A glutamate sits in a loop on the surface of CutA, a divalent-cation tolerance protein, here from the FCB group of bacteria. Next to it lies a tyrosine, with a helix and some strands close by. This patch is our site, and our binder is a nanobody.

The target sequence: MSETGVHLVYSTTASEEEAAGIARVVVEERLAACANIIPTIRSIYRWQNKVEDDHEALLFLKTQSDCVPALISRIQTLHTYELPDIIALPLERGYQPYLDWVIDNTGSP

The starting nanobody: EVQLVESGGGLVQTGDSLRLSCAASGSTLSDYGSAWFRQAPGKQRELVARVLTGGGINYADFAKVRFTISRDTAKQTVYLQMSSLRPEDTAVYYCAVLDGKDAYWGQGTQVTVSS

This is the structural model for those sequences.
């Protein structure tokens, strides 16, 4: 068994309020089962040939693998960045009752 | 300061076409990305299309076939050509300028599509 059928989806946003706005929509629409938000992270990255150093919020989402394409598409329409970072990571293992809960709360009821 | 003024909205019928324009101050579009967003009553604001600073274009799924974003940097204007309009396209349409993580918004222009 190389895959749980569950993914962690990662994105950063300009503010905690933006992360929360995205999270509410995707959870309500059953594209993700839950969201976790880190209100402030320090981000160091290259943009237009300069190294930037500023602050963002971090958004983690848990969803079933089949929902990942629709979740990515939905996040990009809610996101205000010019080039949003939206990254999906497959989960190899987890506490099975929790993984079952993620699957039960995403996709068609 | 970035100033954006949308125009071209109005009342149209299902199946019509409409072109929205967004005039940007100074040389803003030469240096920044651009986007159109829309917000229908009681709904979340959603992307219609964005143009990255490097020229790449992203559309929302609902817009991919029916809408086209374009820019004229000489005129400092962003356009949204909308075709085959439907009642669900009724919304306030907002022009935005995108500078990486920063967004600057116009006041919006109303588009109403009647059946």
């Amino acid at each position: 068994m190389s895959e749980t059928g569950v993914h962690l989806v990662y994105s950063t946003t300009a503010s905690e309020e933006e992360a929360a706005g995205i999270a509410r929509v995707v959870v309500e629409e059953r594209l993700a089962a839950c969201a976790n938000i880190i209100p402030t992270i320090r981000s160091i990255y290259r943009w237009q040939n300069k190294v930037e150093d500023d602050h963002e919020a971090l958004l983690f989402l848990k969803t079933q693998s089949d929902c990942v394409p629709a979740l990515i598409s939905r996040i990009q329409t809610l996101h205000t960045y010019e080039l949003p970072d939206i990254i999906a990571l497959p989960l190899e293992r987890g506490y099975q009752p929790y993984l079952d809960w993620v699957i039960d709360n995403t996709g068609s009821p | 300061e970035v100033q954006l003024v949308e125009s071209g909205g109005g009342l149209v019928q299902t199946g019509d076409s409409l072109r929205l324009s967004c005039a940007a101050s100074g040389s803003t579009l030469s240096d920044y990305g651009s986007a159109w967003f829309r917000q229908a009553p009681g709904k979340q604001r959603e992307l219609v299309a964005r143009v990255l600073t490097g020229g790449g274009i992203n559309y929302a799924d609902f817009a991919k076939v029916r809408f086209t974003i374009s820019r004229d940097t000489a005129k400092q204007t962003v356009y949204l050509q909308m075709s085959s309009l439907r009642p669900e396209d009724t919304a306030v349409y907002y022009c935005a300028v995108l500078d990486g993580k920063d967004a600057y918004w116009g006041q919006g222009t109303q588009v109403t599509v009647s059946s």

The structures and effects we discuss come from a structural model, so they are plausible predictions that no experiment has checked. Numbering runs straight along each chain and follows no antibody scheme.

That glutamate is the target's E82. At the start, the binder surrounds it with L52 and T53 from CDR2 and L98 and G100 from CDR3. The binder's R50 hydrogen bonds to the target's backbone at Q76 and H79, while the framework rests against the helix carrying T77. Every mutation is in the binder, and we compare each variant with the reference, the best design so far.

We begin with K101T, which is predicted to be severely damaging. In CDR3, the lysine lies along the target's Y45 and Y81 and forms salt bridges with D54 and E56. With threonine, the model cannot place the binder reliably. A short, neutral side chain presumably offers neither the reach nor the charge.

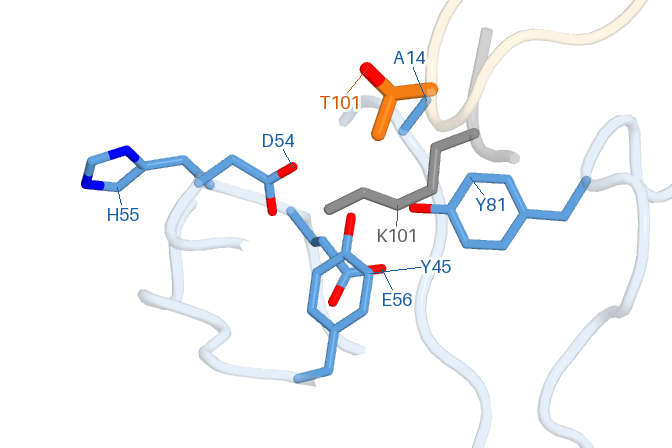
K101T on the reference pose near target Y45, D54, E56 and Y81, with the old side chain gray, the new one orange and target residues blue. Throughout, dashed lines are the polar contacts of just the one model drawn; only those that persist from model to model count as bonds in the text.

A103R, also in CDR3, brings a predicted gain. The alanine only grazes the target's T80. Arginine hydrogen bonds to it, lies against Y81 and reaches E18 for a salt bridge. Those additions appear to outweigh the loss of the binder's K101 bridge to target D54. This variant becomes the reference.

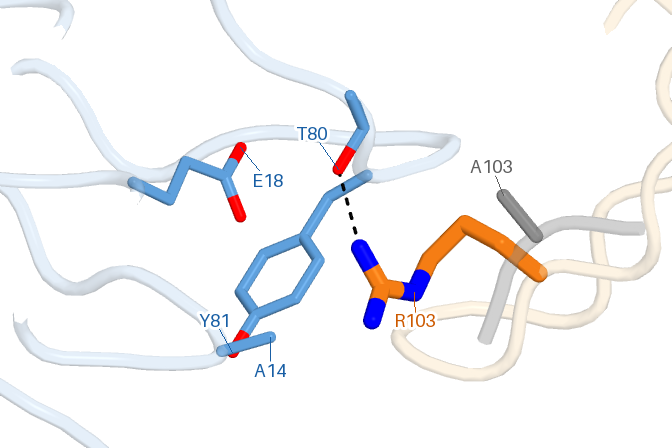
A103R with target E18, T80 and Y81.

D99V with K101N gives a large predicted loss. The CDR3 aspartate's hydrogen bond to target W47 and the lysine's bridge to E56 are removed together, and no dependable pose remains. We cannot divide the blame.

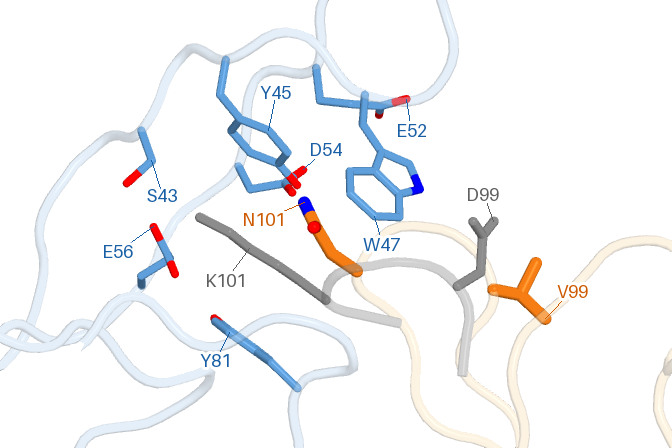
D99V and K101N on the reference pose, near target Y45, W47 and E56.

R50Y is predicted to be highly damaging. Arginine reaches the target's backbone at Q76 and H79, whereas the tyrosine variant finds no settled position. A rigid ring is probably a poor substitute for a flexible, charged hydrogen bond donor.

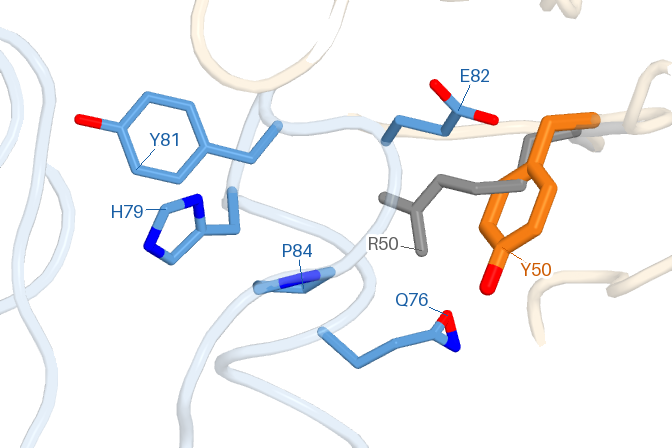
R50Y on the reference pose, near target Q76, H79 and E82.

S34T, in CDR1, is predicted to be tolerated, with essentially no change. Neither residue makes steady contact with the target, and the reference keeps its serine.

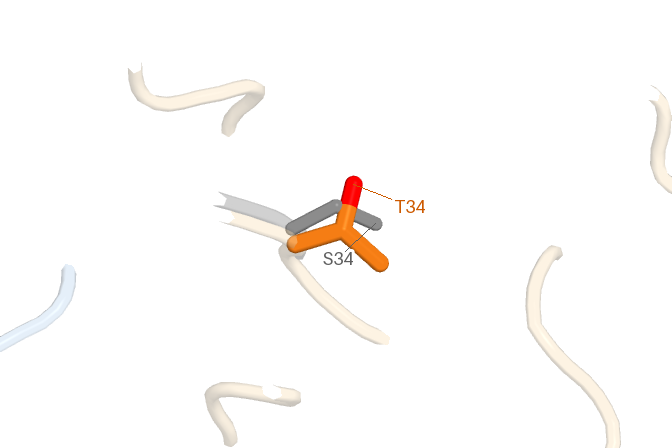
S34T, with no target residue close enough to draw.

Combining G33K, N58Y and K101L produces a large predicted loss, and the pose becomes uncertain. The first two put bulk where the binder only brushes target E82 and Q76. Leucine keeps some of lysine's hydrocarbon but cannot pair with E56. Any of these may contribute.

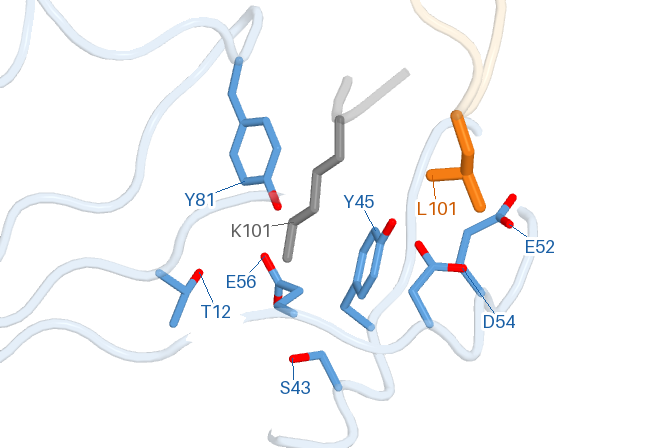
K101L on the reference pose, near target Y45, E56 and Y81.

For D99P, the prediction is a large loss. Proline relieves a like-charge encounter with target E82, but gives up the hydrogen bond to W47. The binder's neighboring G100 also loses its backbone-to-backbone bond with E82, suggesting that proline reshapes the loop.

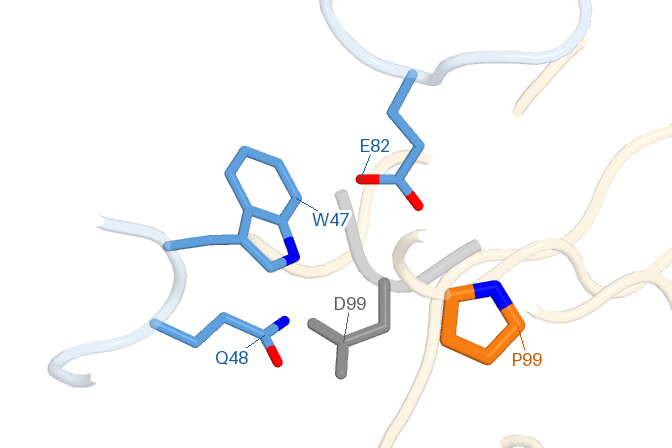
D99P with target W47, Q48 and E82.

L98H with D99Y is predicted to be damaging, though less drastically. Histidine adds a hydrogen bond to target E82, and tyrosine bonds to Q48 instead of W47. Meanwhile, the binder loses the G100 backbone pairing with E82, the R103 bridge to E18 and the R50 bond to Q76. New contacts can apparently cost more than they bring.

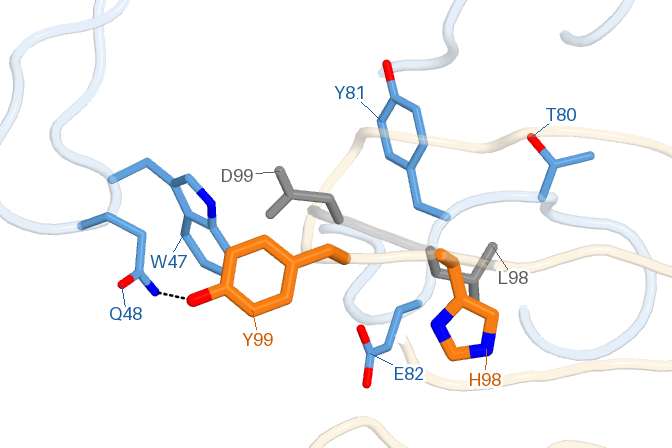
L98H and D99Y with target W47, Q48 and E82.

R50N, L98M and K101M together are predicted to be very damaging. The binder gives up the positive charges facing the target's H79 backbone and E56, and alters the leucine beside E82. No convincing complex emerges, and no single cause is isolated.

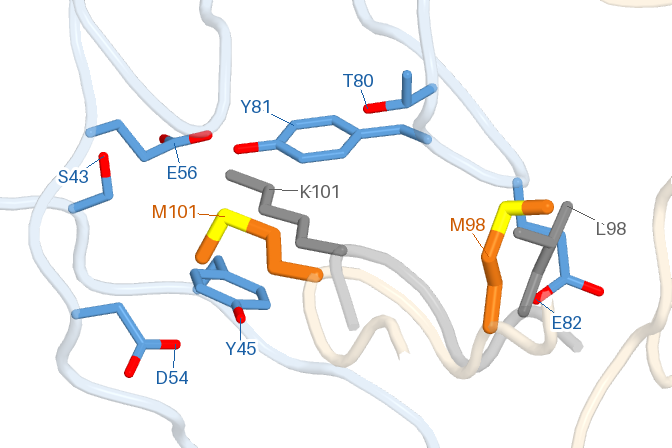
L98M and K101M with target Y45, E56, Y81 and E82.

With R50Q, L52I and L98V, we see a large predicted loss. Both leucines touching target E82 become beta-branched, and glutamine has less reach than arginine toward the target's backbone. The model leaves the binder's placement unresolved.

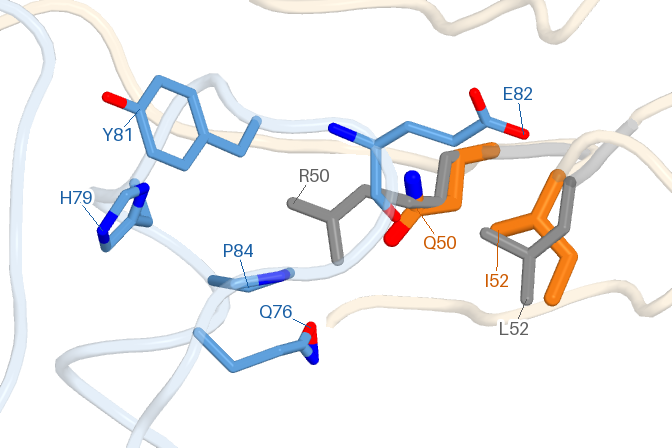
R50Q and L52I on the reference pose, near target Q76, H79 and E82.

G33N, T53P and K101N also yield a large predicted loss, without a trustworthy pose. Asparagine adds bulk beside target E82, proline cannot donate threonine's hydrogen bonds to it, and the lysine's bridge to E56 is gone again.

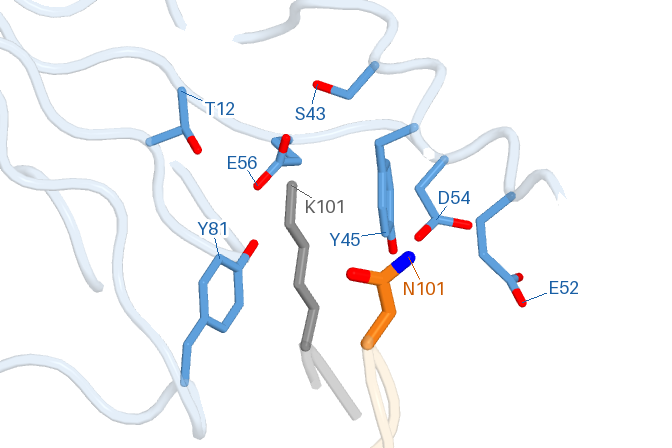
K101N on the reference pose, near target Y45, E56 and Y81.

T53Y, N58L and D102R are jointly predicted to be advantageous. Tyrosine trades hydrogen bonds to target E82 for packing against W47, E82 and L83. Leucine settles against Q76, and arginine, replacing an aspartate with no steady partner, forms a salt bridge with target E52. An aromatic ring suits those hydrophobic neighbors, and positive charge suits the acidic strands, but the credit stays shared. All three enter the reference.

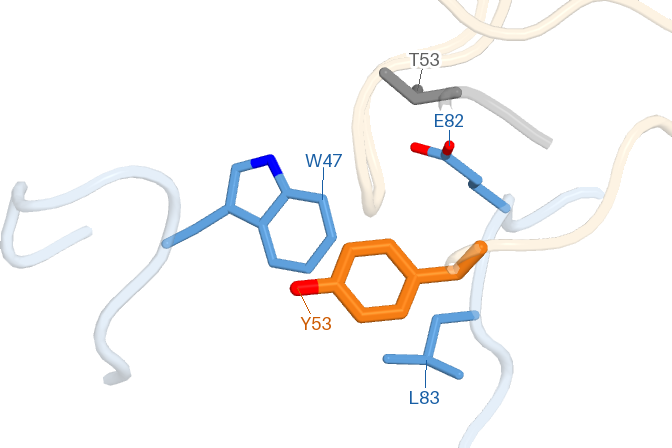
T53Y with target W47, E82 and L83, the old binder laid onto the new pose.

G33L, R50N and Y53A make for a large predicted loss. The variant strips away the ring against target W47, shortens the donor to the target's backbone and may crowd E82. The model has no clear placement for it.

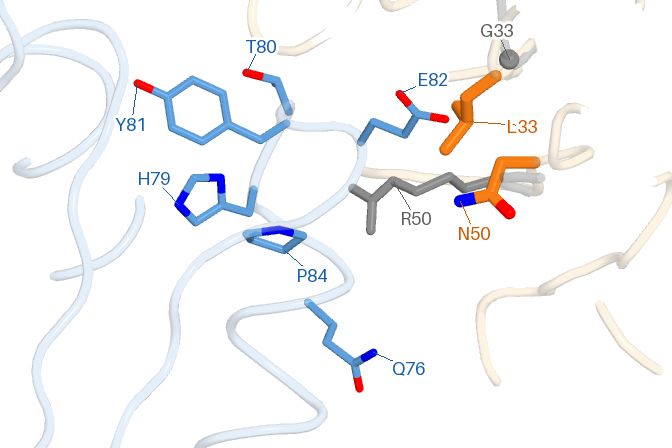
G33L and R50N on the reference pose, near target Q76, H79 and E82.

R50L alone is predicted to be severely damaging. Leucine's side chain cannot hydrogen bond to the target's backbone at Q76 or H79, and the pose dissolves into uncertainty. As with tyrosine, we infer that bulk cannot replace a long, charged donor.

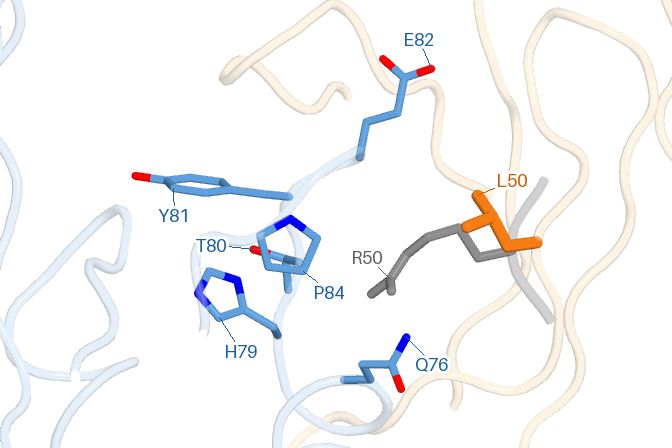
R50L on the reference pose, near target Q76, H79 and Y81.

D99E carries a large predicted loss, despite keeping the charge. The aspartate bonds to target W47 while sitting close to E82. An extra methylene may spoil that bond or worsen the repulsion, but with no reliable pose we cannot tell.

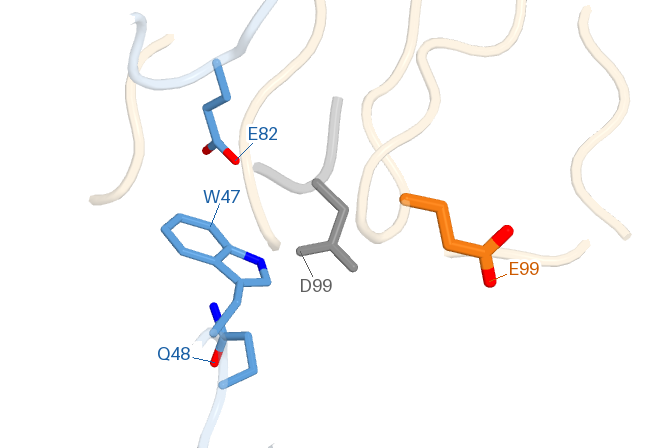
D99E on the reference pose, near target W47, Q48 and E82.

Y53E with R102L is predicted to be strongly damaging. An acid replaces the ring beside target W47 and E82, and the salt bridge to target E52 disappears. Either change could explain why the binder no longer docks convincingly.

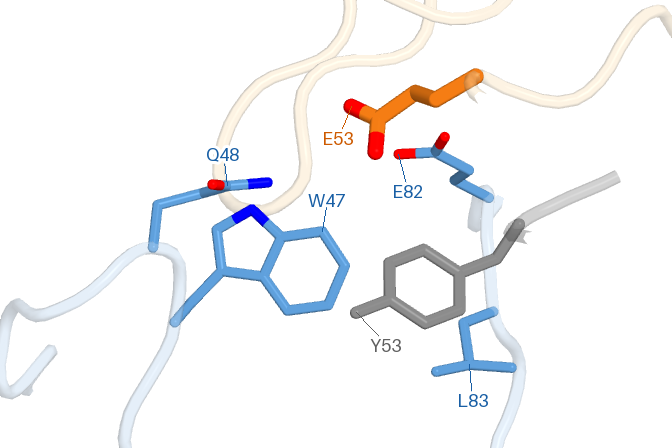
Y53E on the reference pose, near target W47, E82 and L83.

G33A with R50K gives a predicted gain. Alanine's methyl group, in CDR1, rests against target E82, which glycine hardly reached. Lysine hydrogen bonds to the backbone of Y81 instead of Q76 and H79. It remains a long, positive donor, which may be what this position needs. We cannot say which mutation drives the gain, and both join the reference.

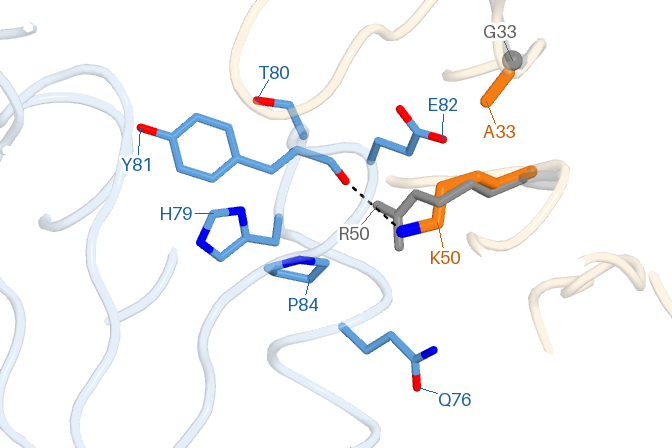
G33A and R50K with target Q76, H79, Y81 and E82.

L98V, R102Y and R103K amount to a large predicted loss, with the pose in doubt. Valine shortens the side chain against target E82, and tyrosine cannot form the bridge to E52. Lysine keeps the charge facing E18 but may not reproduce arginine's fit against T80 and Y81.

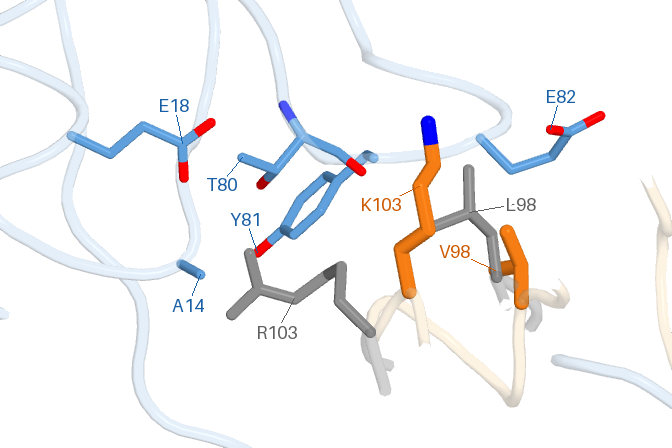
L98V and R103K with target E18, T80, Y81 and E82.

D99P, now on the updated reference, is again predicted to be highly damaging. Proline only skims target W47 and E82, and the aspartate's hydrogen bond is gone. The binder's Y53 also loses W47 and L83, and L58 loses Q76, so the disturbance seems to spread into CDR2.

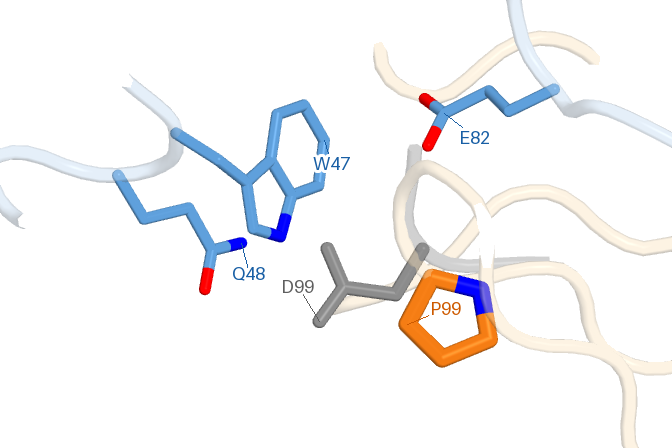
D99P with target W47, Q48 and E82.

The best design therefore carries G33A, R50K, T53Y, N58L, D102R and A103R. It shows a large predicted gain over the start, and the model is confident of its interface.

Its sequence: EVQLVESGGGLVQTGDSLRLSCAASGSTLSDYASAWFRQAPGKQRELVAKVLYGGGILYADFAKVRFTISRDTAKQTVYLQMSSLRPEDTAVYYCAVLDGKRRYWGQGTQVTVSS

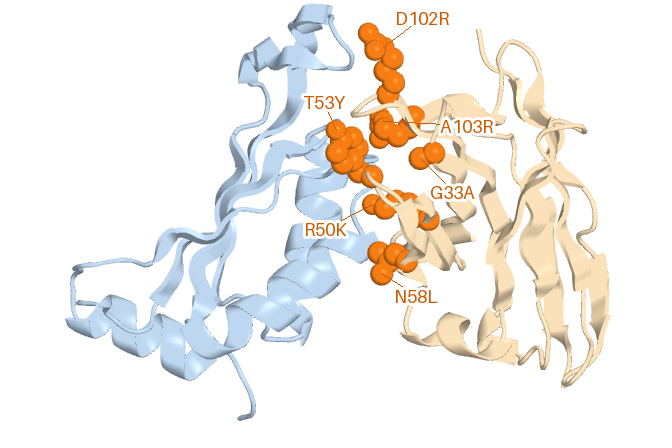
The final complex, target pale blue and binder pale orange, with side chains that differ from the start as orange spheres.

So what does this target want? The predictions favor long, positive side chains in CDR3: K101 against the target's Y45, Y81 and E56, R103 reaching E18, and R102 pairing with E52. They favor a long, positive donor at binder position 50, arginine or lysine, facing the target's backbone. Target E82 is held by the G100 backbone and flanked by A33 and L98, while D99 bonds to W47. Y53 covers the target's W47 and L83, and L58 meets Q76, although these two, like A33 and R102, only arrive in combinations. The framework completes the interface, with L47 on the target's T77, and F37 and W105 on T80.

The predictions argue against neutral residues at binder positions 50 and 101, and against proline or even glutamate at 99. That aspartate looks like a liability so close to the target's E82, yet every variant that replaces it is a predicted loss.